# A nanobody against an Acidobacteriota methyltransferase

The binder covers a surface where a short helical stretch runs into an exposed strand and the loop and helix beyond it, mixing charged side chains with nonpolar patches. This surface belongs to a methyltransferase from an Acidobacteriota bacterium, possibly just one domain of the protein.

Target sequence: MTKQYDREYFRRWYHDRATRINSHEEVRRKVALAIATTEYFLRRQLRSVLDIGCGEGAWLAHLQAFRPRVQYTGFDSSEYAVHRFGKQRNIRLATFGELPSLDLETYDLVVCSDVMHYVPDNEIRAGLTTVAKVCNGIAFMEVLTKEDEVIGDLDSFLVRPAAWYRGAFRKAGLEQVAPYCWRALSLSEALAELEAPV

Starting nanobody: QVQLVESGGGLVRTGGSLRLSCAASGSISRISAMKWYRQAPGLQREWIATIFRSGSTFYASSVEGRFTGSRENEETVYLYLNNLEPEDTAVYYCEVEKLGSNDEYWGQGTQVTVSS

The predicted pose of the binder on its target:
Amino acid sequence: MTKQYDREYFRRWYHDRATRINSHEEVRRKVALAIATTEYFLRRQLRSVLDIGCGEGAWLAHLQAFRPRVQYTGFDSSEYAVHRFGKQRNIRLATFGELPSLDLETYDLVVCSDVMHYVPDNEIRAGLTTVAKVCNGIAFMEVLTKEDEVIGDLDSFLVRPAAWYRGAFRKAGLEQVAPYCWRALSLSEALAELEAPV
Amino acid sequence: QVQLVESGGGLVRTGGSLRLSCAASGSISRISAMKWYRQAPGLQREWIATIFRSGSTFYASSVEGRFTGSRENEETVYLYLNNLEPEDTAVYYCEVEKLGSNDEYWGQGTQVTVSS
């Protein structure tokens, strides 16, 4: 039976105060961190965002509050989310594994938040090659691991150690530079001694 | 080049039924959804149904329970119009969306006329 991403799913896990996964303030703080980190390394304002597994596009409102003219492109595998919000929020249907087959531009910030624990190993590896290729600045990579307390939607949840994800991200050519924030090694420049990660 | 062909329209009496079909051809690959719209004379085009590649369907409240969409294959969908009323008289259009895109491709439409 295929997992259902319908109106009730999004209402239960993203809108109802009693059951929703993240508060609006939690999302806002993550968006602020992602913007600041991206702009720090790019030395300019954020212009473009790719949001992979974006759901209804919860990041968009927060992004626009900080950067009103940001270009936002979302991808999600939920036909309900695309049906409901696709035209209004520029959310398109695709799975993580289908990203390499798409003709994508480059983006200052790539977001993959709260989605990879539903994605099979081979699809993660395929999609990460695209993430590394199209990201000009920061990839914000949030995922729950074996080591984490898992609250919320557990249907089809794939349990993996944090080391598995770190390994996959590094194999794709990414290094961690802040909480959830990863940068392509190909974009590395000379850094001050205390600027560089140890 | 994308080409869409709607068919199955015609004249039917109130309470009758029709089956519309939409077939996509040409350089269409990776179709994510096929949608049905209708346009009565002097009115704006109205979305009525979406059939996604998985077979999942969504309907406008004006037709829910009377119209049923189904997918025959990757390039062909049907819309079953049941319990038709004169207010359902319109040109019915099919739209195709490609995977990873919001680009729209439209057919020429098929006329449905419901007589009293």
């Amino acid at each position: 039976m295929t997992k259902q991403y319908d109106r009730e799913y999004f209402r239960r896990w993203y809108h109802d105060r009693a059951t929703r996964i993240n508060s609006h303030e939690e999302v806002r703080r993550k968006v602020a961190l992602a913007i600041a980190t991206t702009e720090y390394f790019l030395r300019r304002q954020l212009r473009s965002v790719l949001d992979i597994g974006c759901g209804e596009g919860a990041w968009l409102a927060h992004l626009q509050a900080f950067r009103p003219r940001v270009q936002y492109t979302g991808f999600d595998s939920s036909e309900y989310a695309v049906h409901r919000f696709g035209k209004q929020r520029n959310i398109r249907l695709a799975t993580f594994g289908e990203l390499p087959s798409l003709d994508l531009e480059t983006y200052d910030l790539v977001v993959c938040s709260d989605v990879m624990h539903y994605v099979p190993d081979n699809e993660i590896r395929a999609g990460l090659t695209t993430v590394a290729k199209v990201c000009n600045g920061i990839a914000f990579m949030e995922v729950l691991t074996k080591e984490d307390e898992v609250i919320g939607d557990l249907d089809s949840f794939l349990v993996r150690p944090a080391a598995w994800y770190r390994g996959a991200f590094r194999k794709a050519g990414l290094e961690q530079v802040a909480p959830y924030c990863w940068r392509a090694l190909s974009l590395s420049e000379a850094l001050a001694e205390l600027e560089a990660p140890v | 080049q994308v080409q869409l062909v709607e068919s199955g329209g015609g004249l039917v009496r109130t309470g009758g039924s029709l089956r519309l079909s939409c077939a996509a051809s040409g350089s269409i690959s990776r179709i994510s959804a096929m949608k049905w719209y209708r346009q009565a004379p002097g009115l704006q085009r109205e979305w009525i149904a979406t059939i996604f590649r998985s077979g999942s369907t969504f309907y406008a409240s004006s037709v829910e329970g009377r119209f049923t969409g189904s997918r025959e294959n990757e390039e062909t969908v049907y819309l079953y119009l049941n319990n038709l009323e004169p207010e359902d008289t319109a040109v019915y259009y099919c739209e195709v969306e490609k995977l990873g895109s919001n680009d729209e491709y439209w057919g020429q439409g098929t006329q449905v006329t419901v007589s009293s």

Residues are numbered sequentially along each chain, not by an antibody scheme. Every structure and change in binding described here is a computer prediction, not a measurement.

At the start, the nanobody's CDR2 loop and framework Trp47 cover the target's helical stretch around Glu79 and His83. CDR3 runs along the strand at target Leu93 and reaches Lys87 and Asn90, while CDR1 contacts Leu93 and target Ser101. Each mutant changes the nanobody and is compared with the working design, the best one so far.

## Asparagine 102 to aspartate

This CDR3 change is predicted to impair binding severely. Asn102 hydrogen bonds to target Asn90, whereas aspartate forms a salt bridge with target Arg92, and binder Leu99 loses contact with target Glu98. The new charge pair may not repay the cost of shedding water and disturbing the loop. Asparagine stays.

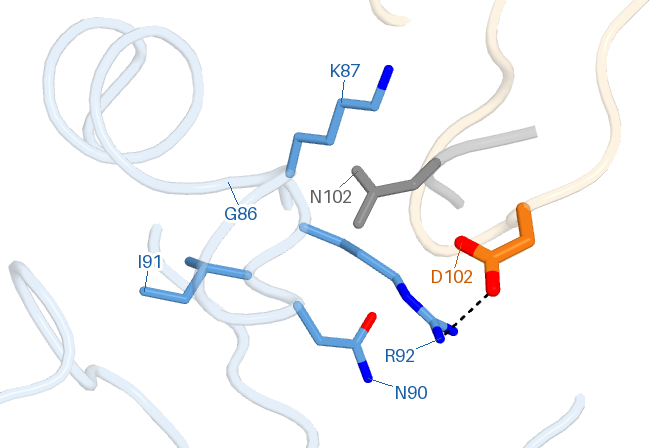
Asparagine 102 to aspartate near target Asn90 and Arg92, with the old side chain gray, the new one orange and target residues blue. Each close-up shows one of several predicted models, with close polar atoms joined by dashes; the text counts only contacts that most of the models share.

## Serine 54 to tyrosine, leucine 99 to phenylalanine, serine 101 to aspartate

Predicted affinity decreases sharply, and the trio is dropped. In CDR2, Tyr54 keeps the backbone hydrogen bond to target Glu79 but trades serine's side-chain bond for one to Glu98, lying against Glu79 and Leu93. In CDR3, Phe99 touches target Leu102 in place of Glu98, and Asp101 has no lasting contact.

Binder Ser56 gains contact with Glu79, but Arg53 loses its hold on Leu93 and Glu98, and Gly100 loses its backbone bond to Leu93. The new rings may be displacing useful neighbors.

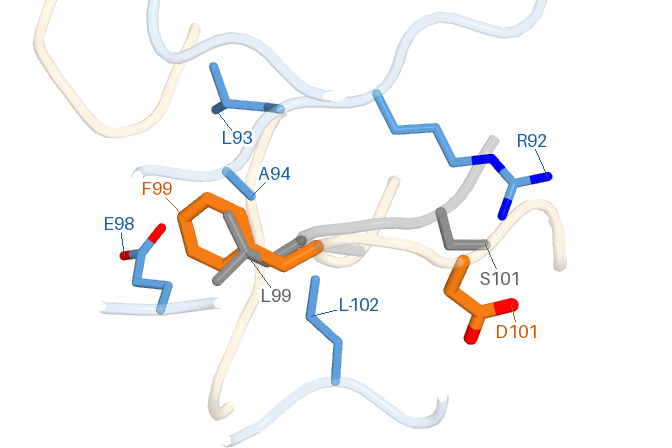
Leucine 99 to phenylalanine and serine 101 to aspartate, with target Arg92, Leu93, Glu98 and Leu102.

## Leucine 99 to phenylalanine

Alone, this change is expected to hurt greatly. Leucine rests against target Leu93 and Glu98, while phenylalanine meets Ala94, Glu98 and Leu102. Binder Arg53 and Gly100 both let go of Leu93, and Ser54 loses its backbone bond to Glu79. The ring seems too bulky to let the loops settle, so it is rejected.

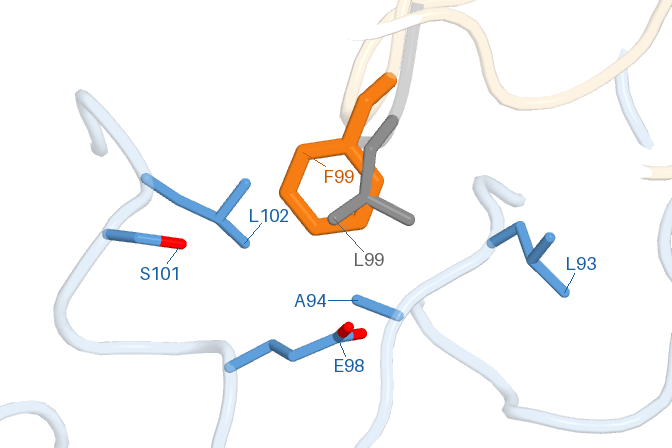
Leucine 99 to phenylalanine beside target Leu93, Ala94, Glu98 and Leu102.

## Phenylalanine 52 to tyrosine, serine 56 to aspartate, leucine 99 to tyrosine

Together these are predicted to impair binding badly, and none is kept. The mutant cannot be placed reliably on the target, so only the old contacts offer clues. Phe52 in CDR2 covers target Glu79, Val82 and His83, and Ser56 hydrogen bonds to Glu79. Aspartate could repel that glutamate, and position 99 again receives a ring, but the effects cannot be separated.

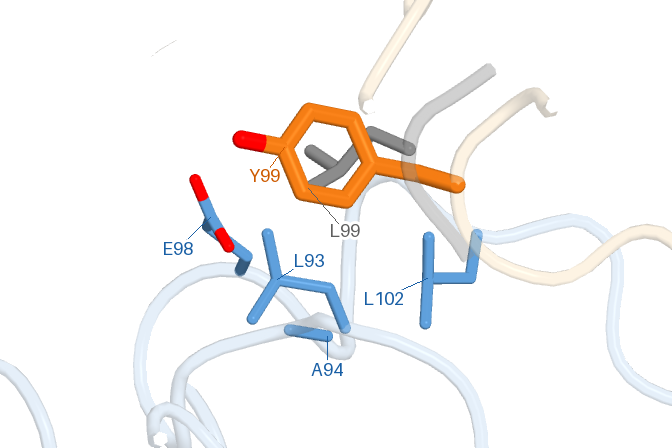
Leucine 99 to tyrosine with target Leu93, Ala94, Glu98 and Leu102.

## Serine 101 to aspartate

Predicted affinity decreases steeply, so serine remains. Both side chains only graze target Arg92, and no salt bridge forms. Next door, binder Gly100 loses its backbone hydrogen bond to target Leu93. A residue with little contact of its own may still matter by shaping the loop.

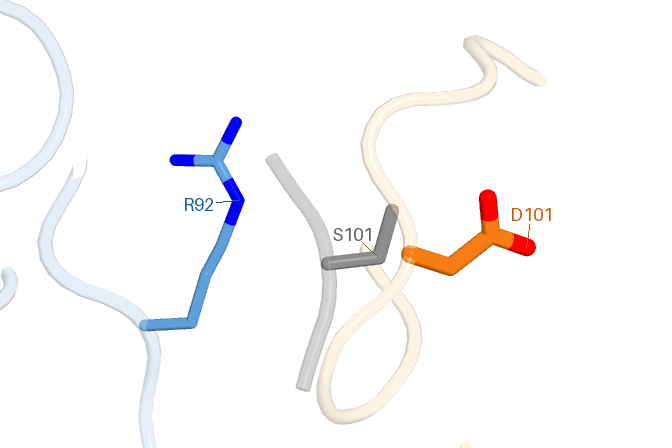
Serine 101 to aspartate beside target Arg92.

## Serine 29 to phenylalanine, phenylalanine 58 to tyrosine, leucine 99 to valine

This combination is expected to help, and it becomes the working design. Position 29 in CDR1 makes no lasting target contact before or after. Tyr58 in CDR2 lies against target Tyr80 and His83, as phenylalanine does. Val99 settles on target Ala94 instead of Leu93 and Glu98. A shorter side chain may fit more easily beside the strand, though no single change can take the credit.

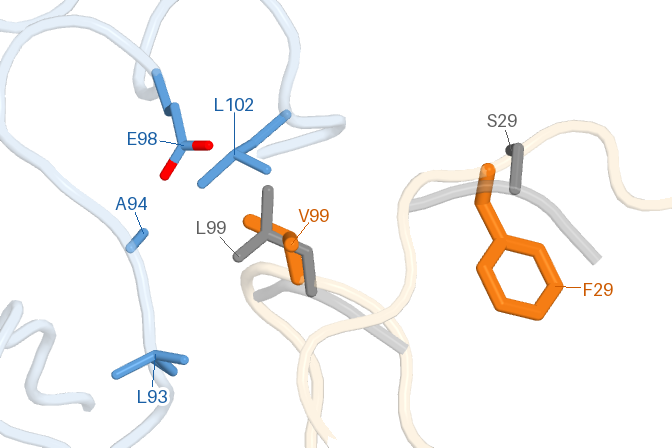
Leucine 99 to valine and serine 29 to phenylalanine, with target Leu93, Ala94, Glu98 and Leu102.

## Arginine 53 to leucine, serine 56 to asparagine, glycine 100 to tryptophan

Here predicted affinity decreases heavily, and the mutant, whose binding position is uncertain, is discarded. Leucine cannot reproduce the salt bridge from Arg53 to target Glu98, and asparagine alters a hydrogen-bond partner of Glu79. Tryptophan adds bulk where Gly100 brings its backbone up to target Leu93. Any of these could be responsible.

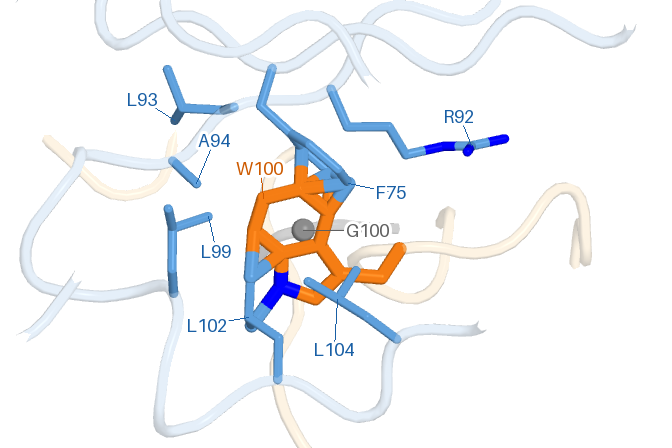
Glycine 100 to tryptophan among target Phe75, Arg92, Leu93, Ala94 and Leu102.

## Tyrosine 58 to serine

Removing this ring is expected to hurt substantially, and no dependable complex emerges. Tyr58 offers a broad face to target Tyr80 and His83. Serine keeps a hydroxyl but is too short to cover them, which suggests that the ring's surface matters. Tyrosine is retained.

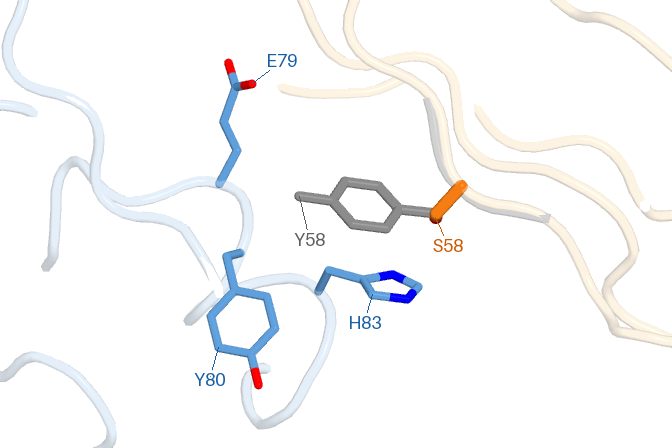
Tyrosine 58 to serine, laid onto the earlier design's pose, with target Glu79, Tyr80 and His83.

## Arginine 53 to histidine, serine 54 to arginine, glycine 100 to leucine

These changes are predicted to impair binding greatly and are set aside. With no trustworthy arrangement of the complex, the cause is open. Histidine is shorter than Arg53 and mostly neutral, so it is a poorer partner for target Glu98. Arginine could complement Glu79 but may not fit where Ser54 sits, and leucine may crowd the backbone pairing with Leu93.

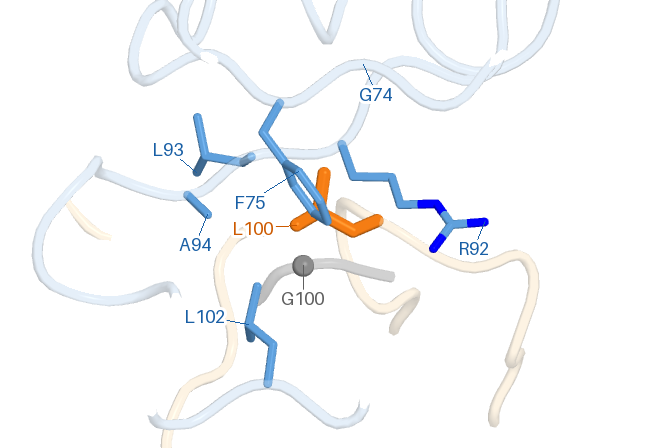
Glycine 100 to leucine, laid onto the earlier design's pose, with target Phe75, Arg92, Leu93 and Ala94.

## Valine 99 to arginine

A large decrease in predicted affinity follows, so valine stays. Val99 sits against target Ala94, while the arginine mutant cannot be positioned with confidence. Although target Glu98 is nearby, a long charged side chain seems to suit this partly nonpolar spot no better than a ring.

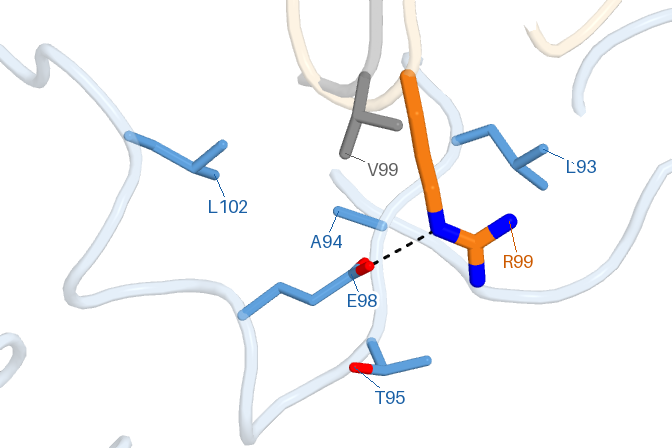
Valine 99 to arginine near target Leu93, Ala94, Glu98 and Leu102.

## Tyrosine 58 to phenylalanine, glutamate 97 to glutamine, glutamate 104 to tyrosine

This set is expected to hurt a great deal and is not adopted. The complex is again uncertain. Phe58 restores a residue that the starting design accommodates, while the CDR3 changes remove negative charge near target Lys87. Glu97 only brushes that lysine, but Glu104 forms a salt bridge with it, making its loss a plausible, unproven cause.

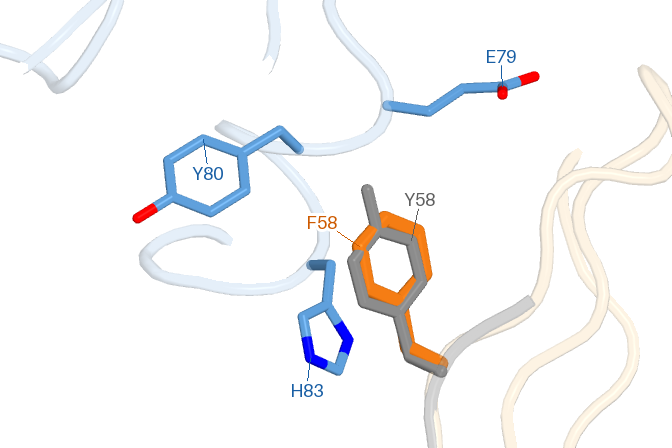
Tyrosine 58 to phenylalanine with target Glu79, Tyr80 and His83.

## Serine 32 to alanine

This CDR1 change is predicted to improve binding and joins the working design. Both residues lie against target Leu93. Serine has no hydrogen bond to the target here, so alanine probably keeps the close fit while avoiding a polar hydroxyl next to a greasy side chain.

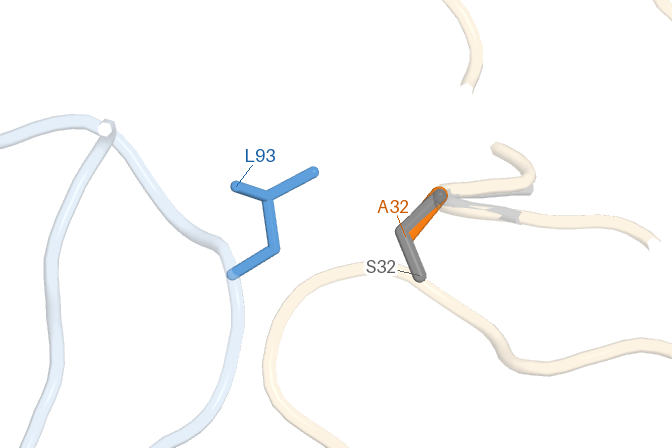
Serine 32 to alanine beside target Leu93.

## Lysine 35 to tyrosine, phenylalanine 52 to tryptophan, valine 99 to isoleucine

Predicted affinity decreases markedly, and the working design stands. Tyr35 in CDR1 removes a positive charge close to target Lys87 but makes no lasting contact. Trp52 keeps phenylalanine's partners and adds target Leu93, while Ile99 touches Leu93 and Ala94 rather than Ala94 and Glu98. Meanwhile, binder Glu104 loses its salt bridge with Lys87. That loss, or crowding around Leu93, may outweigh the added contact.

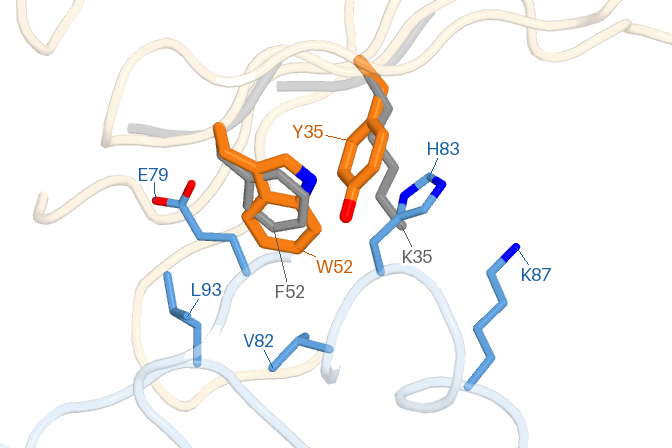
Phenylalanine 52 to tryptophan and lysine 35 to tyrosine, with target Glu79, Val82, His83, Lys87 and Leu93.

## Isoleucine 28 to threonine, alanine 33 to serine, serine 56 to lysine

Predicted affinity is essentially unchanged, so these are not carried forward. Positions 28 and 33 in CDR1 have no persistent target contact in either form. Lys56 gives up serine's hydrogen bond and only skims target Glu79. That bond may be dispensable, or the opposite charges may compensate.

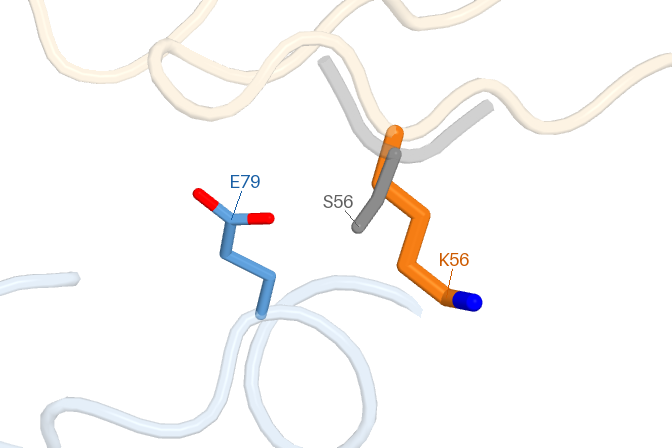
Serine 56 to lysine beside target Glu79.

## Serine 56 to lysine, threonine 57 to valine, aspartate 103 to glutamate

The mutant is expected neither to help nor to hurt, and is left behind. Lys56 again makes only slight contact with target Glu79. Positions 57 in CDR2 and 103 in CDR3 stay clear of the target. Binder Gly100 gains a backbone hydrogen bond to target Arg92, with no net predicted benefit.

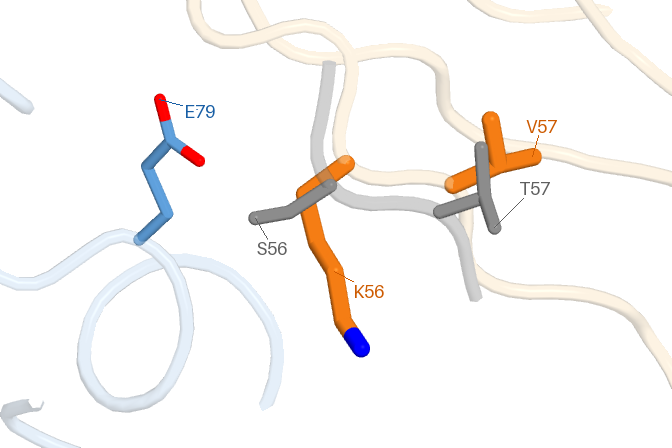
Serine 56 to lysine and threonine 57 to valine, with target Glu79.

## Lysine 35 to glutamate

The charge reversal is predicted to impair binding strongly, so lysine is kept. Glu35 replaces a like-charge pairing with a salt bridge to target Lys87. Binder Tyr37 also gains a hydrogen bond to Lys87, and Gly100 one to Arg92. However, Glu104 loses its bridge to Lys87, as it does in the Tyr35 mutant. Lys35 may help keep that pair arranged, though the contacts do not fully explain so large a drop.

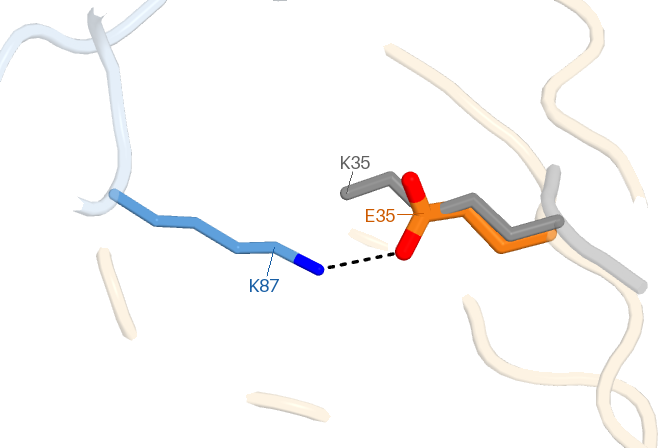
Lysine 35 to glutamate beside target Lys87.

## Isoleucine 28 to threonine

On its own, this change leaves predicted affinity about level. Neither side chain engages the target, so the added polarity probably has little to act on. Isoleucine remains.

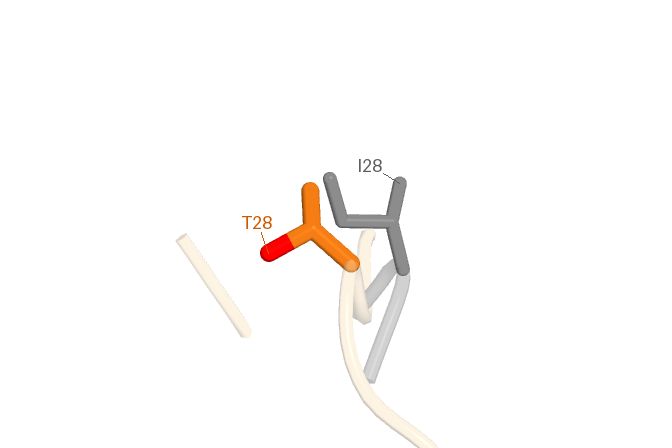
Isoleucine 28 to threonine, with no target residue close enough to draw.

## Alanine 32 to methionine, phenylalanine 52 to lysine, glycine 100 to tryptophan

These are expected to hurt severely, and the mutant, which yields no reliable complex, is rejected. Methionine and tryptophan enlarge small residues that meet target Leu93, while lysine removes the ring covering target Glu79, Val82 and His83. Crowding and lost aromatic contact are both plausible causes.

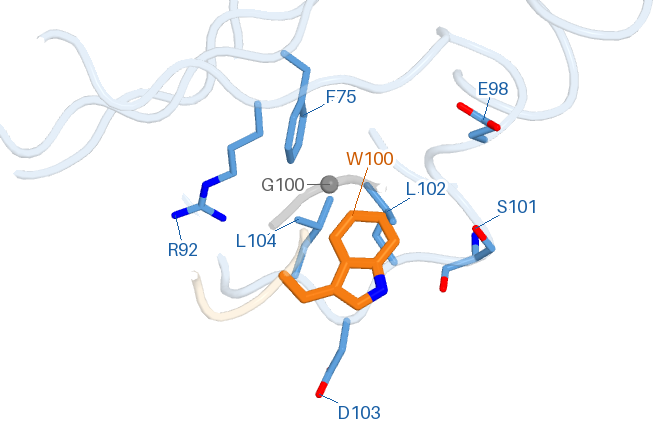
Glycine 100 to tryptophan, laid onto the earlier design's pose, with target Phe75, Arg92, Glu98 and Leu102.

## What this target wants from a binder

The best design carries serine 29 to phenylalanine, serine 32 to alanine, phenylalanine 58 to tyrosine and leucine 99 to valine. Its predicted binding is far better than the start's, and its interface is modelled with confidence.

Final nanobody: QVQLVESGGGLVRTGGSLRLSCAASGSIFRIAAMKWYRQAPGLQREWIATIFRSGSTYYASSVEGRFTGSRENEETVYLYLNNLEPEDTAVYYCEVEKVGSNDEYWGQGTQVTVSS

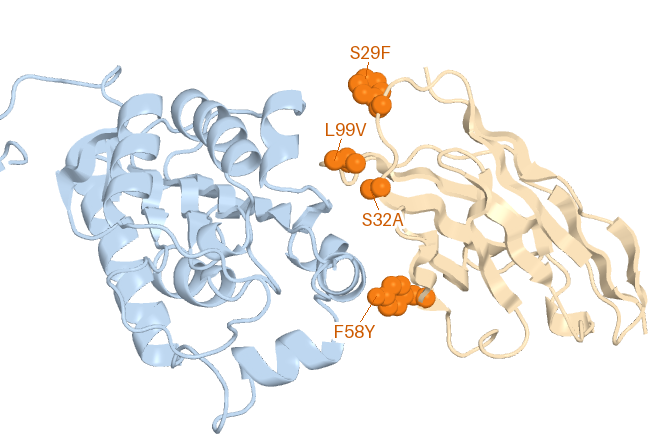
The final complex, with the target pale blue, the binder pale orange and side chains that differ from the start as orange spheres.

The predictions favor aromatic cover around target His83, supplied by binder Trp47, Phe52 and Tyr58. Along the strand they favor compact residues: Ala32 against target Leu93, Val99 against Ala94, and Gly100 pairing its backbone with Leu93. Glycine is only ever replaced alongside other changes, so its case is less certain.

Polar contacts surround this core. Binder Arg30 and Arg53 form salt bridges with target Glu98, Ser54 and Ser56 hydrogen bond to Glu79, Asn102 bonds to Asn90, and Glu104 pairs with Lys87. Binder positions 28 and 56 appear to allow some variation.

The predictions argue against a ring or arginine at binder position 99, serine at 58, aspartate at 101 or 102, and glutamate at 35. On this surface, they favor a close fit that preserves existing contacts over extra bulk or a new salt bridge that displaces them.